The starting design is an antibody Fv that sits against a helix, a short piece of strand and the neighboring loops of its target, an archaeal DUF4258 domain-containing protein.

Target sequence: MVYFTDIRPTDHYLEEHAKDVPWAEVVEIILTTKDPRKKGNKFEIEKKGYYVLFEIKEKTLYVINAKRA

Starting design: VH: QVQLVQSGAEVKKPGASVKVSCKAFGYTSLFAFVHWVRQAPGQGLEWVGWIIVLTGTPNYAQKFQGRVTMTRDTSISTAYMELSRLRSDDTAVYYCARVFGFSPDPNIWGQGTMVTVSS VL: DIQMTQSPSSVSASVGDRVTIACRASESFDDNLNWYQQRPGKAPQLLIYAASNLRSGVPSRFSGSGSGTDFTLTINSLQPEDFATYYCQQPDVDSVTFGGGTKLEIK

In silico complex, binder last:
């Protein structure tokens, strides 16, 4: 179980991925996923035809990638 | 500290609709769920649904699908539940609860709103 | 949906007693079971999360255990303020379900 108090997009997500997977979809996927899969120092979710990659630093979740799977 | 204050008791006739409000006082996270749970007199707790505060995305229990609408207004920190085509077995206390993701805290409940449906 | 069956529906006990309340799921799940206490005329309060973890501020006389389909709430050395109804809850975000409740009455 991962703990965070805020969710923010990275510049990479905004520039490269936001057109394909809108922010509202990303937030919903994150908030509805209990056990994201650990990938090194990052986390990933595959859900509802989407892939989301994020990291957590100082209780803030930063979305790096979001793609249609 | 956060408090949830719900709108006052309602008396409705069968076939009407009711809209219950749940206002948060104090600091609240936009990444919370607001759940709605009802309790008929002398009965147990029944989940109605939730809404994600940030996105406004709702999820309803199958029993209520088609009769319930959940909304929120983040500018006044208020969530709403509207139940339509009321019948006598909708008589219950309706609670709102703010829950943050998978955390045990915050887990904060409103005082409840009695909705009485009688002919 | 996962159905939650609580037993007993009510129990009478004396101050100082040990009381155990059972909750059974219709199918196995990830053991993410909550227990709530509801005092008369009040909203429910979360006591235990993830089957066995006490919420901050909950007295240590409360404990939870179980896994798979069978879960229990135990109150050691029952106190007068423990007079309440207790609910188990399966908190899956897709479909939340509660047990039918157990009313604890103090003799």

Residues are numbered sequentially along each chain, not by an antibody scheme. Heavy-chain Phe33, Ile52, Leu54, Thr55 and Thr57 cover the target helix from Ala24 to Leu31, while heavy-chain Phe31 rests on target Asp6 and Ile7. In CDR-H3, heavy-chain Phe100 meets target Phe4 and Thr5, and heavy-chain Phe102 meets target Met1, Thr33 and Lys34. Light-chain Val93 touches target Thr32, and light-chain Asp30 forms a salt bridge with target Lys34, close to the like charge of target Asp35. All structures here are models, and every effect on binding is an estimate that no experiment has checked.

What happens with glutamate in place of heavy-chain Phe102?

Prediction: Binding is expected to stay about the same, so the starting design is kept. The ring lies against target Met1, Thr33 and Lys34, whereas glutamate only grazes Met1 and Lys34. A salt bridge appears between light-chain Asp92 and target Lys34, which may offset the lost packing.

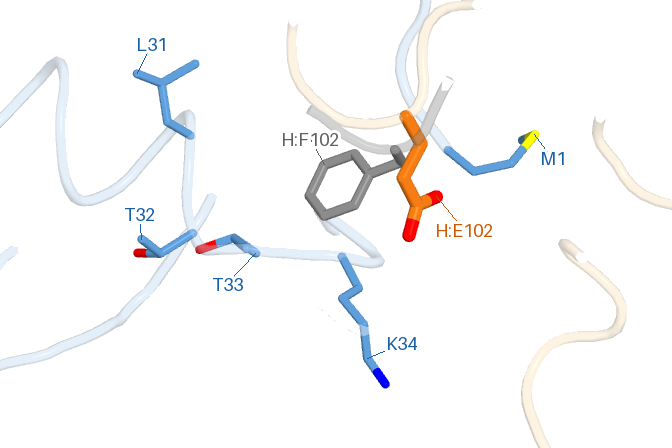
Glutamate (orange) in place of heavy-chain Phe102 (gray), with target residues including Met1, Thr33 and Lys34 in blue. Here and below, any dashes link polar atoms that lie close in one sampled model; the text goes by what most predictions agree on, which may be fewer bonds.

What about tyrosine in place of heavy-chain Phe102, together with asparagine in place of heavy-chain Ser103?

Prediction: This design is predicted to bind better, and both substitutions carry forward. Tyrosine keeps the ring's contacts with target Met1, Thr33 and Lys34. Where serine hardly reaches target Tyr3, asparagine rests against it and hydrogen-bonds to the backbone of target Phe4. An amide suits exposed backbone, but this step cannot separate the contributions of the two substitutions.

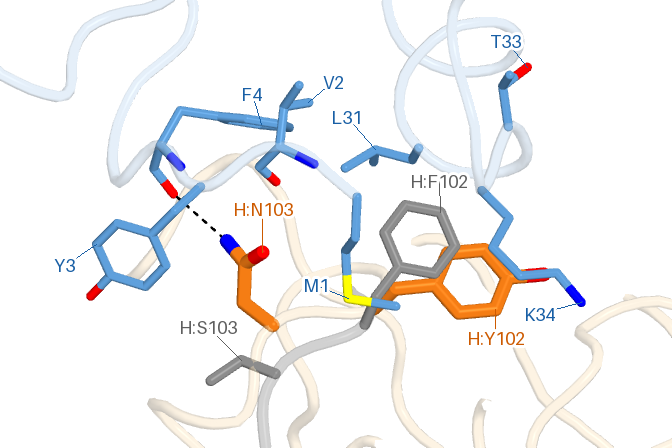
Tyrosine and asparagine in place of heavy-chain Phe102 and Ser103, with target Met1, Tyr3, Phe4 and Lys34.

How does valine fare in place of heavy-chain Ile52?

Prediction: The variant is predicted to bind worse than the best design so far. Both side chains touch target Glu28, and light-chain Tyr49 even gains contact with target Met1. Valine is one carbon smaller and may fill the space less well, but the contacts do not explain the result.

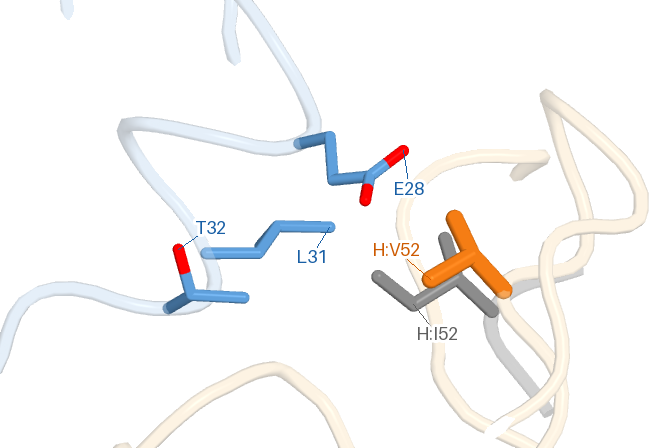
Valine in place of heavy-chain Ile52, beside target Glu28, Leu31 and Thr32.

What follows from serine in place of heavy-chain Thr57?

Prediction: Modeled binding hardly changes, and threonine stays. In the best design so far, threonine both hydrogen-bonds to target Glu28 and packs against it. Serine keeps the hydroxyl and the bond but gives up the packing, which suggests that the methyl group adds little.

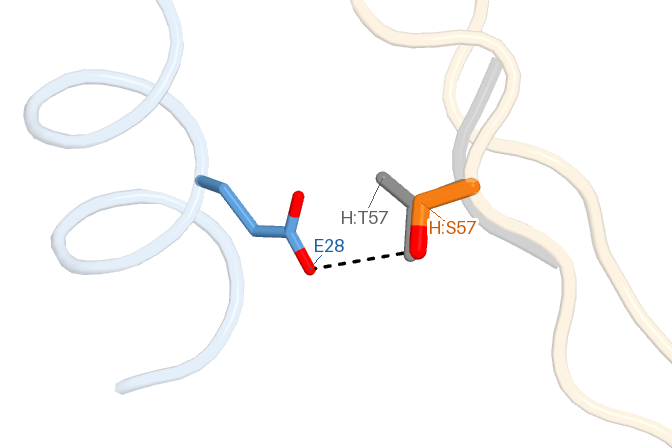
Serine in place of heavy-chain Thr57, next to target Glu28.

What does glutamine do in place of light-chain Asn32?

Prediction: The design is predicted to bind about as well as before, and the substitution is not kept. Asparagine lies against target Met1 and Lys34, while the longer glutamine only brushes them. Heavy-chain Tyr102 also loses contact with target Met1, so this edge appears to tolerate some loosening.

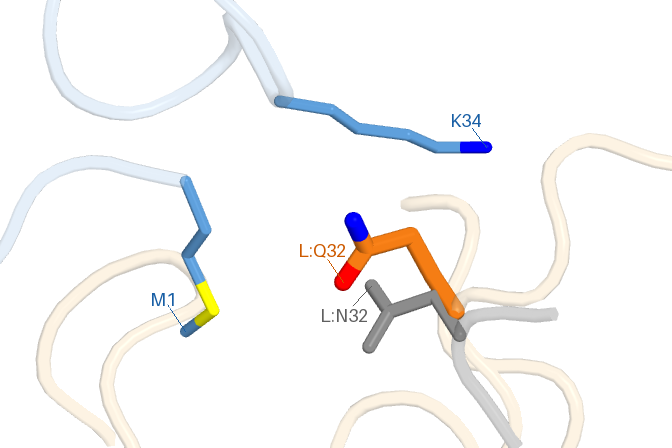
Glutamine in place of light-chain Asn32, with target Met1 and Lys34.

How does the design respond to valine in place of heavy-chain Gly101?

Prediction: It is predicted to bind worse. Like glycine, valine makes only glancing contact with target Leu31. Around it, heavy-chain Tyr102 gains contact with target Phe4 and a hydrogen bond to the backbone of target Thr33, but heavy-chain Phe100 leaves target Phe4 and Thr5. A side chain that branches so near the backbone may distort the loop.

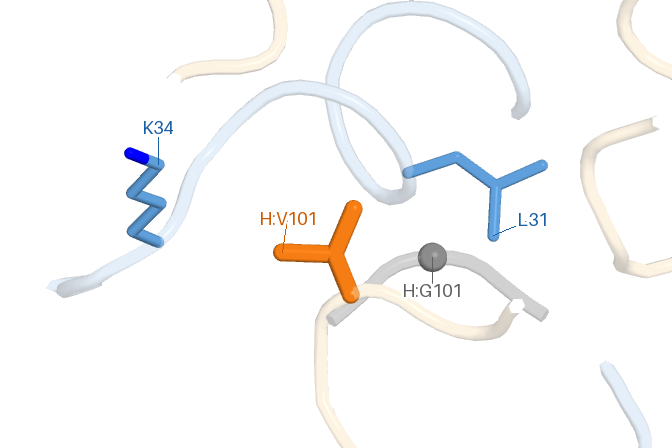
Valine in place of heavy-chain Gly101, near target Leu31 and Lys34.

What is the effect of tyrosine in place of heavy-chain Phe100?

Prediction: Worse binding is predicted. Phenylalanine sits against target Phe4 and Thr5, whereas tyrosine keeps only a faint touch on Thr5, and heavy-chain Tyr102 slips off target Met1. The added hydroxyl probably makes the ring too long or too polar for this spot.

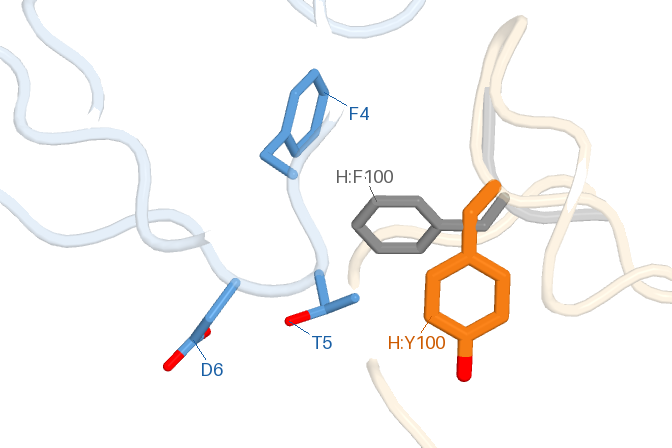
Tyrosine in place of heavy-chain Phe100, with target Phe4, Thr5 and Asp6.

And arginine in place of heavy-chain Phe31?

Prediction: This variant is predicted to bind far worse. In the best design so far, the ring rests on target Ile7 and Val27. Arginine keeps both contacts, adding a salt bridge to target Asp6 and a hydrogen bond to the Ile7 backbone, and heavy-chain Phe100 also reaches Asp6. These gains do not account for the outcome. One possibility is that burying a charge against a hydrophobic patch costs more than the new bonds repay.

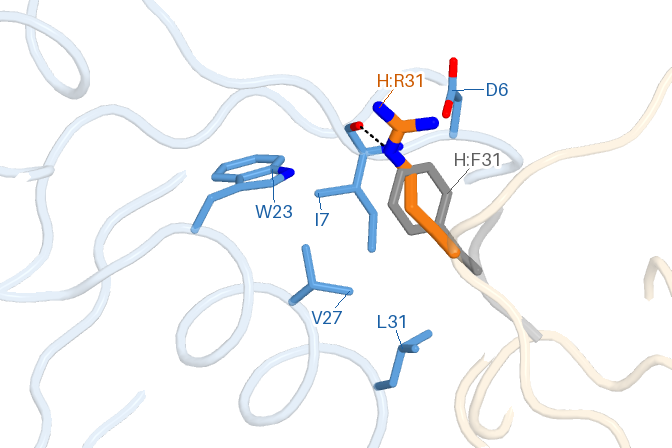
Arginine in place of heavy-chain Phe31, among target Asp6, Ile7, Trp23 and Val27.

What happens with isoleucine in place of heavy-chain Gly101?

Prediction: The design is predicted to bind far worse. Isoleucine packs against target Leu31 and Lys34, where glycine merely skims Leu31, and heavy-chain Tyr102 gains a hydrogen bond to the backbone of target Thr33. However, heavy-chain Phe100 again leaves target Phe4 and Thr5, and heavy-chain Thr57 loses its bond to target Glu28. Isoleucine shares valine's branched beta carbon, a shape that seems to fit poorly here.

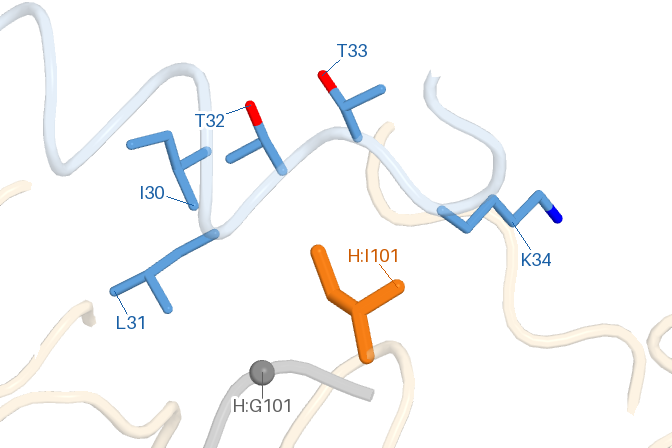
Isoleucine in place of heavy-chain Gly101, along target Ile30 through Lys34.

How does methionine fare in place of heavy-chain Tyr102?

Prediction: With methionine, the antibody is predicted to bind worse. Tyrosine spans target Met1, Thr33 and Lys34, but the flexible methionine scarcely reaches Met1, and light-chain Asp30 stops packing against Lys34. Glutamate loses similar contacts here without a predicted penalty, perhaps because it comes with a new salt bridge nearby and methionine does not.

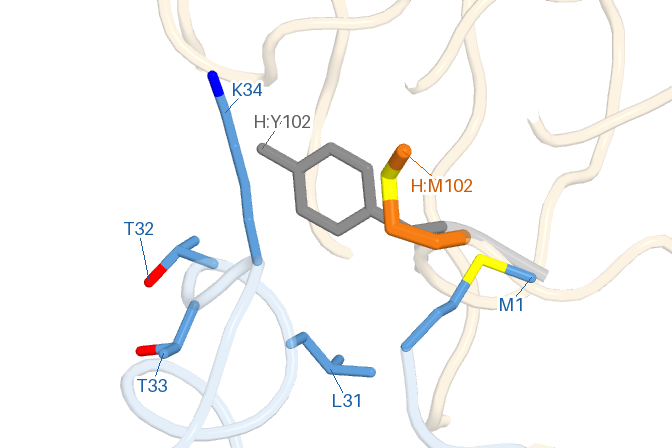
Methionine in place of heavy-chain Tyr102, with target Met1, Thr33 and Lys34.

What does isoleucine do in place of heavy-chain Phe100?

Prediction: The result is predicted to bind better and becomes the best design so far. Isoleucine preserves the ring's contacts with target Phe4 and Thr5, and a backbone hydrogen bond appears between heavy-chain Asp105 and target Tyr3. A more compact hydrophobic side chain may let the loop settle against the target's N-terminal stretch.

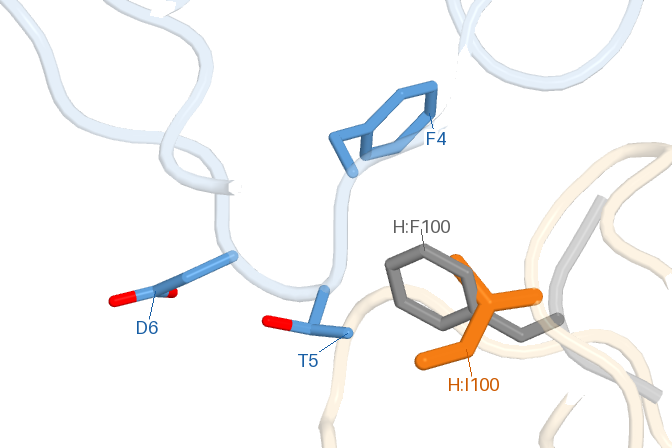
Isoleucine in place of heavy-chain Phe100, beside target Phe4, Thr5 and Asp6.

What comes of proline in place of heavy-chain Ile100, combined with glycine in place of light-chain Asp30?

Prediction: Far worse binding is predicted. Neither new residue holds a lasting contact, so isoleucine's packing against target Phe4 and Thr5 disappears, as do aspartate's packing and salt bridge with target Lys34. Heavy-chain Asn103 and Asp105 lose their hydrogen bonds to the target, although heavy-chain Tyr102 picks up target Phe4 and Ile30. Proline may bend the loop and glycine removes a charge partner, but their shares of the loss are unknown.

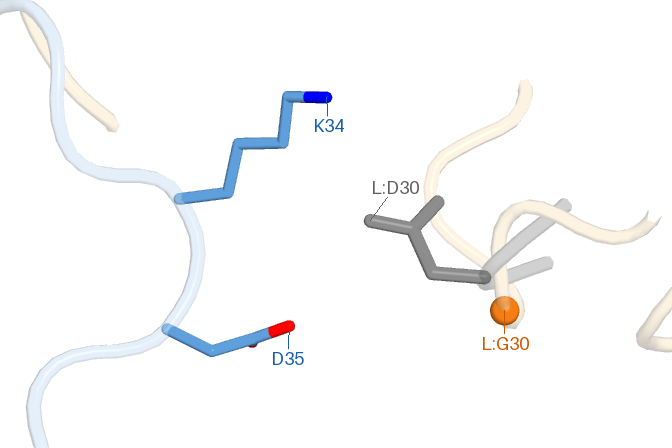
Glycine in place of light-chain Asp30, near target Lys34 and Asp35.

With heavy-chain Ile100 now present, what does serine do in place of heavy-chain Thr57?

Prediction: Once again, predicted binding is essentially level, and threonine is retained. The hydrogen bond to target Glu28 survives while the packing goes, supporting the idea that this packing is dispensable.

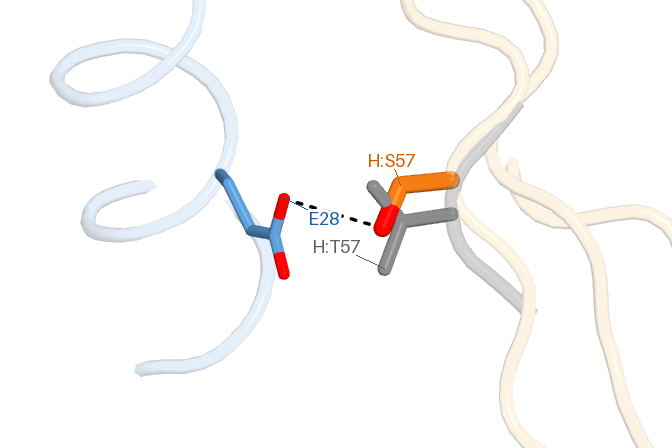
Serine in place of heavy-chain Thr57, with target Glu28.

What about leucine in place of heavy-chain Ile100?

Prediction: The leucine variant is predicted to bind worse. It keeps contact with target Phe4 but loses Thr5, and the backbone bond between heavy-chain Asp105 and target Tyr3 disappears. Since the two side chains are isomers, shape probably matters here as well as hydrophobicity.

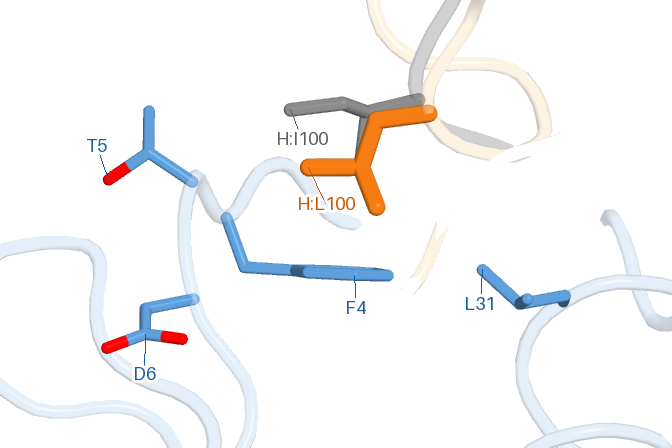
Leucine in place of heavy-chain Ile100, with target Phe4, Thr5, Asp6 and Leu31.

How does the design respond to asparagine in place of heavy-chain Thr57, along with valine in place of heavy-chain Tyr102?

Prediction: It is predicted to bind worse. Asparagine reproduces threonine's hydrogen bond and packing with target Glu28. Valine holds target Met1 but falls short of Thr33 and Lys34, which tyrosine covers. The missing ring is a plausible cause, though neither substitution is tested alone.

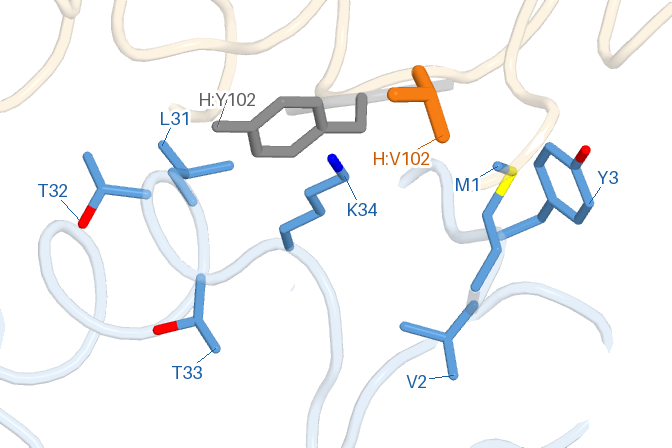
Valine in place of heavy-chain Tyr102, with target Met1, Thr33 and Lys34.

What is the effect of arginine in place of heavy-chain Gly101?

Prediction: This design is predicted to bind better, and the substitution is kept. Where glycine only skims target Leu31, arginine lies against target Phe4 and Leu31 and hydrogen-bonds to the backbone of Leu31 and Thr33. The pose shifts, and heavy-chain Ile52, Ile100 and Tyr102 lose contact with target Glu28, Phe4 and Thr33, respectively. Arginine is unbranched near its backbone, and its long reach probably delivers hydrogen-bond donors to free carbonyls at the helix's end. The comparison with valine and isoleucine is imperfect, since those variants still have heavy-chain Phe100.

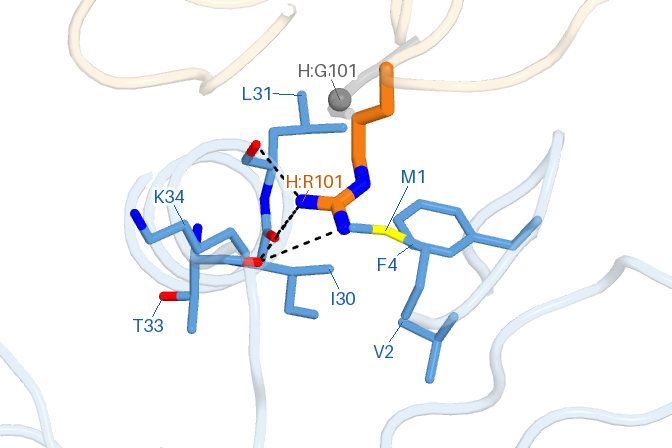
Arginine in place of heavy-chain Gly101, among target Phe4, Leu31 and Thr33.

The best design overall carries heavy-chain Ile100, Arg101, Tyr102 and Asn103, all in CDR-H3. It is predicted to bind far better than the starting design, and its interface is modeled with confidence.

Final design: VH: QVQLVQSGAEVKKPGASVKVSCKAFGYTSLFAFVHWVRQAPGQGLEWVGWIIVLTGTPNYAQKFQGRVTMTRDTSISTAYMELSRLRSDDTAVYYCARVIRYNPDPNIWGQGTMVTVSS VL: DIQMTQSPSSVSASVGDRVTIACRASESFDDNLNWYQQRPGKAPQLLIYAASNLRSGVPSRFSGSGSGTDFTLTINSLQPEDFATYYCQQPDVDSVTFGGGTKLEIK

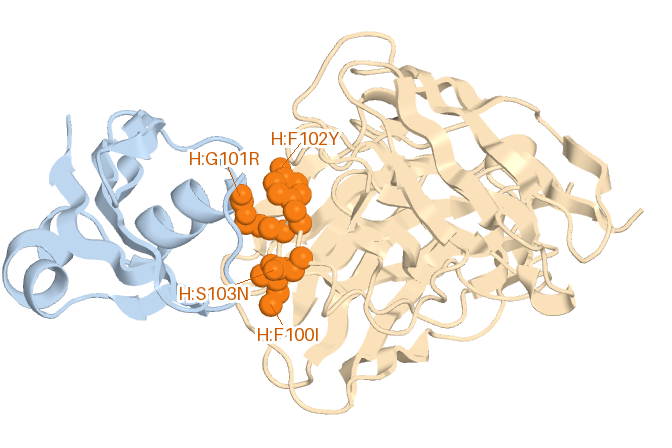
The whole final complex, with the target in pale blue, the binder in pale orange and the side chains that differ from the start as orange spheres.

Against this target, the predictions favor hydrophobic cover over the helix and strand. Heavy-chain Phe31 supplies it at target Ile7 and Val27, with heavy-chain Phe33, Trp50, Ile52 and Leu54 and light-chain Val93 spread over target Val27, Leu31 and Thr32. Target Glu28 is suited by a small hydrogen-bonding residue at heavy-chain position 57, either threonine or serine, and target Lys34 finds an acidic partner in light-chain Asp92.

In CDR-H3, the predictions favor a compact, branched isoleucine at heavy-chain position 100 against target Thr5, and a long arginine at 101 that bonds to the target backbone at Leu31 and Thr33. They also favor the pairing of tyrosine at 102, over target Met1 and Lys34, with asparagine at 103, bonded to the backbone of target Phe4.

On the heavy chain, they disfavor arginine at 31, valine at 52, tyrosine or leucine at 100, beta-branched residues at 101 and methionine at 102. Proline at 100 combined with the loss of light-chain Asp30 also fares poorly, as does valine at 102 combined with asparagine at 57. Extra contacts alone do not ensure better predicted binding, so each side chain is best judged together with what its neighbors keep or lose.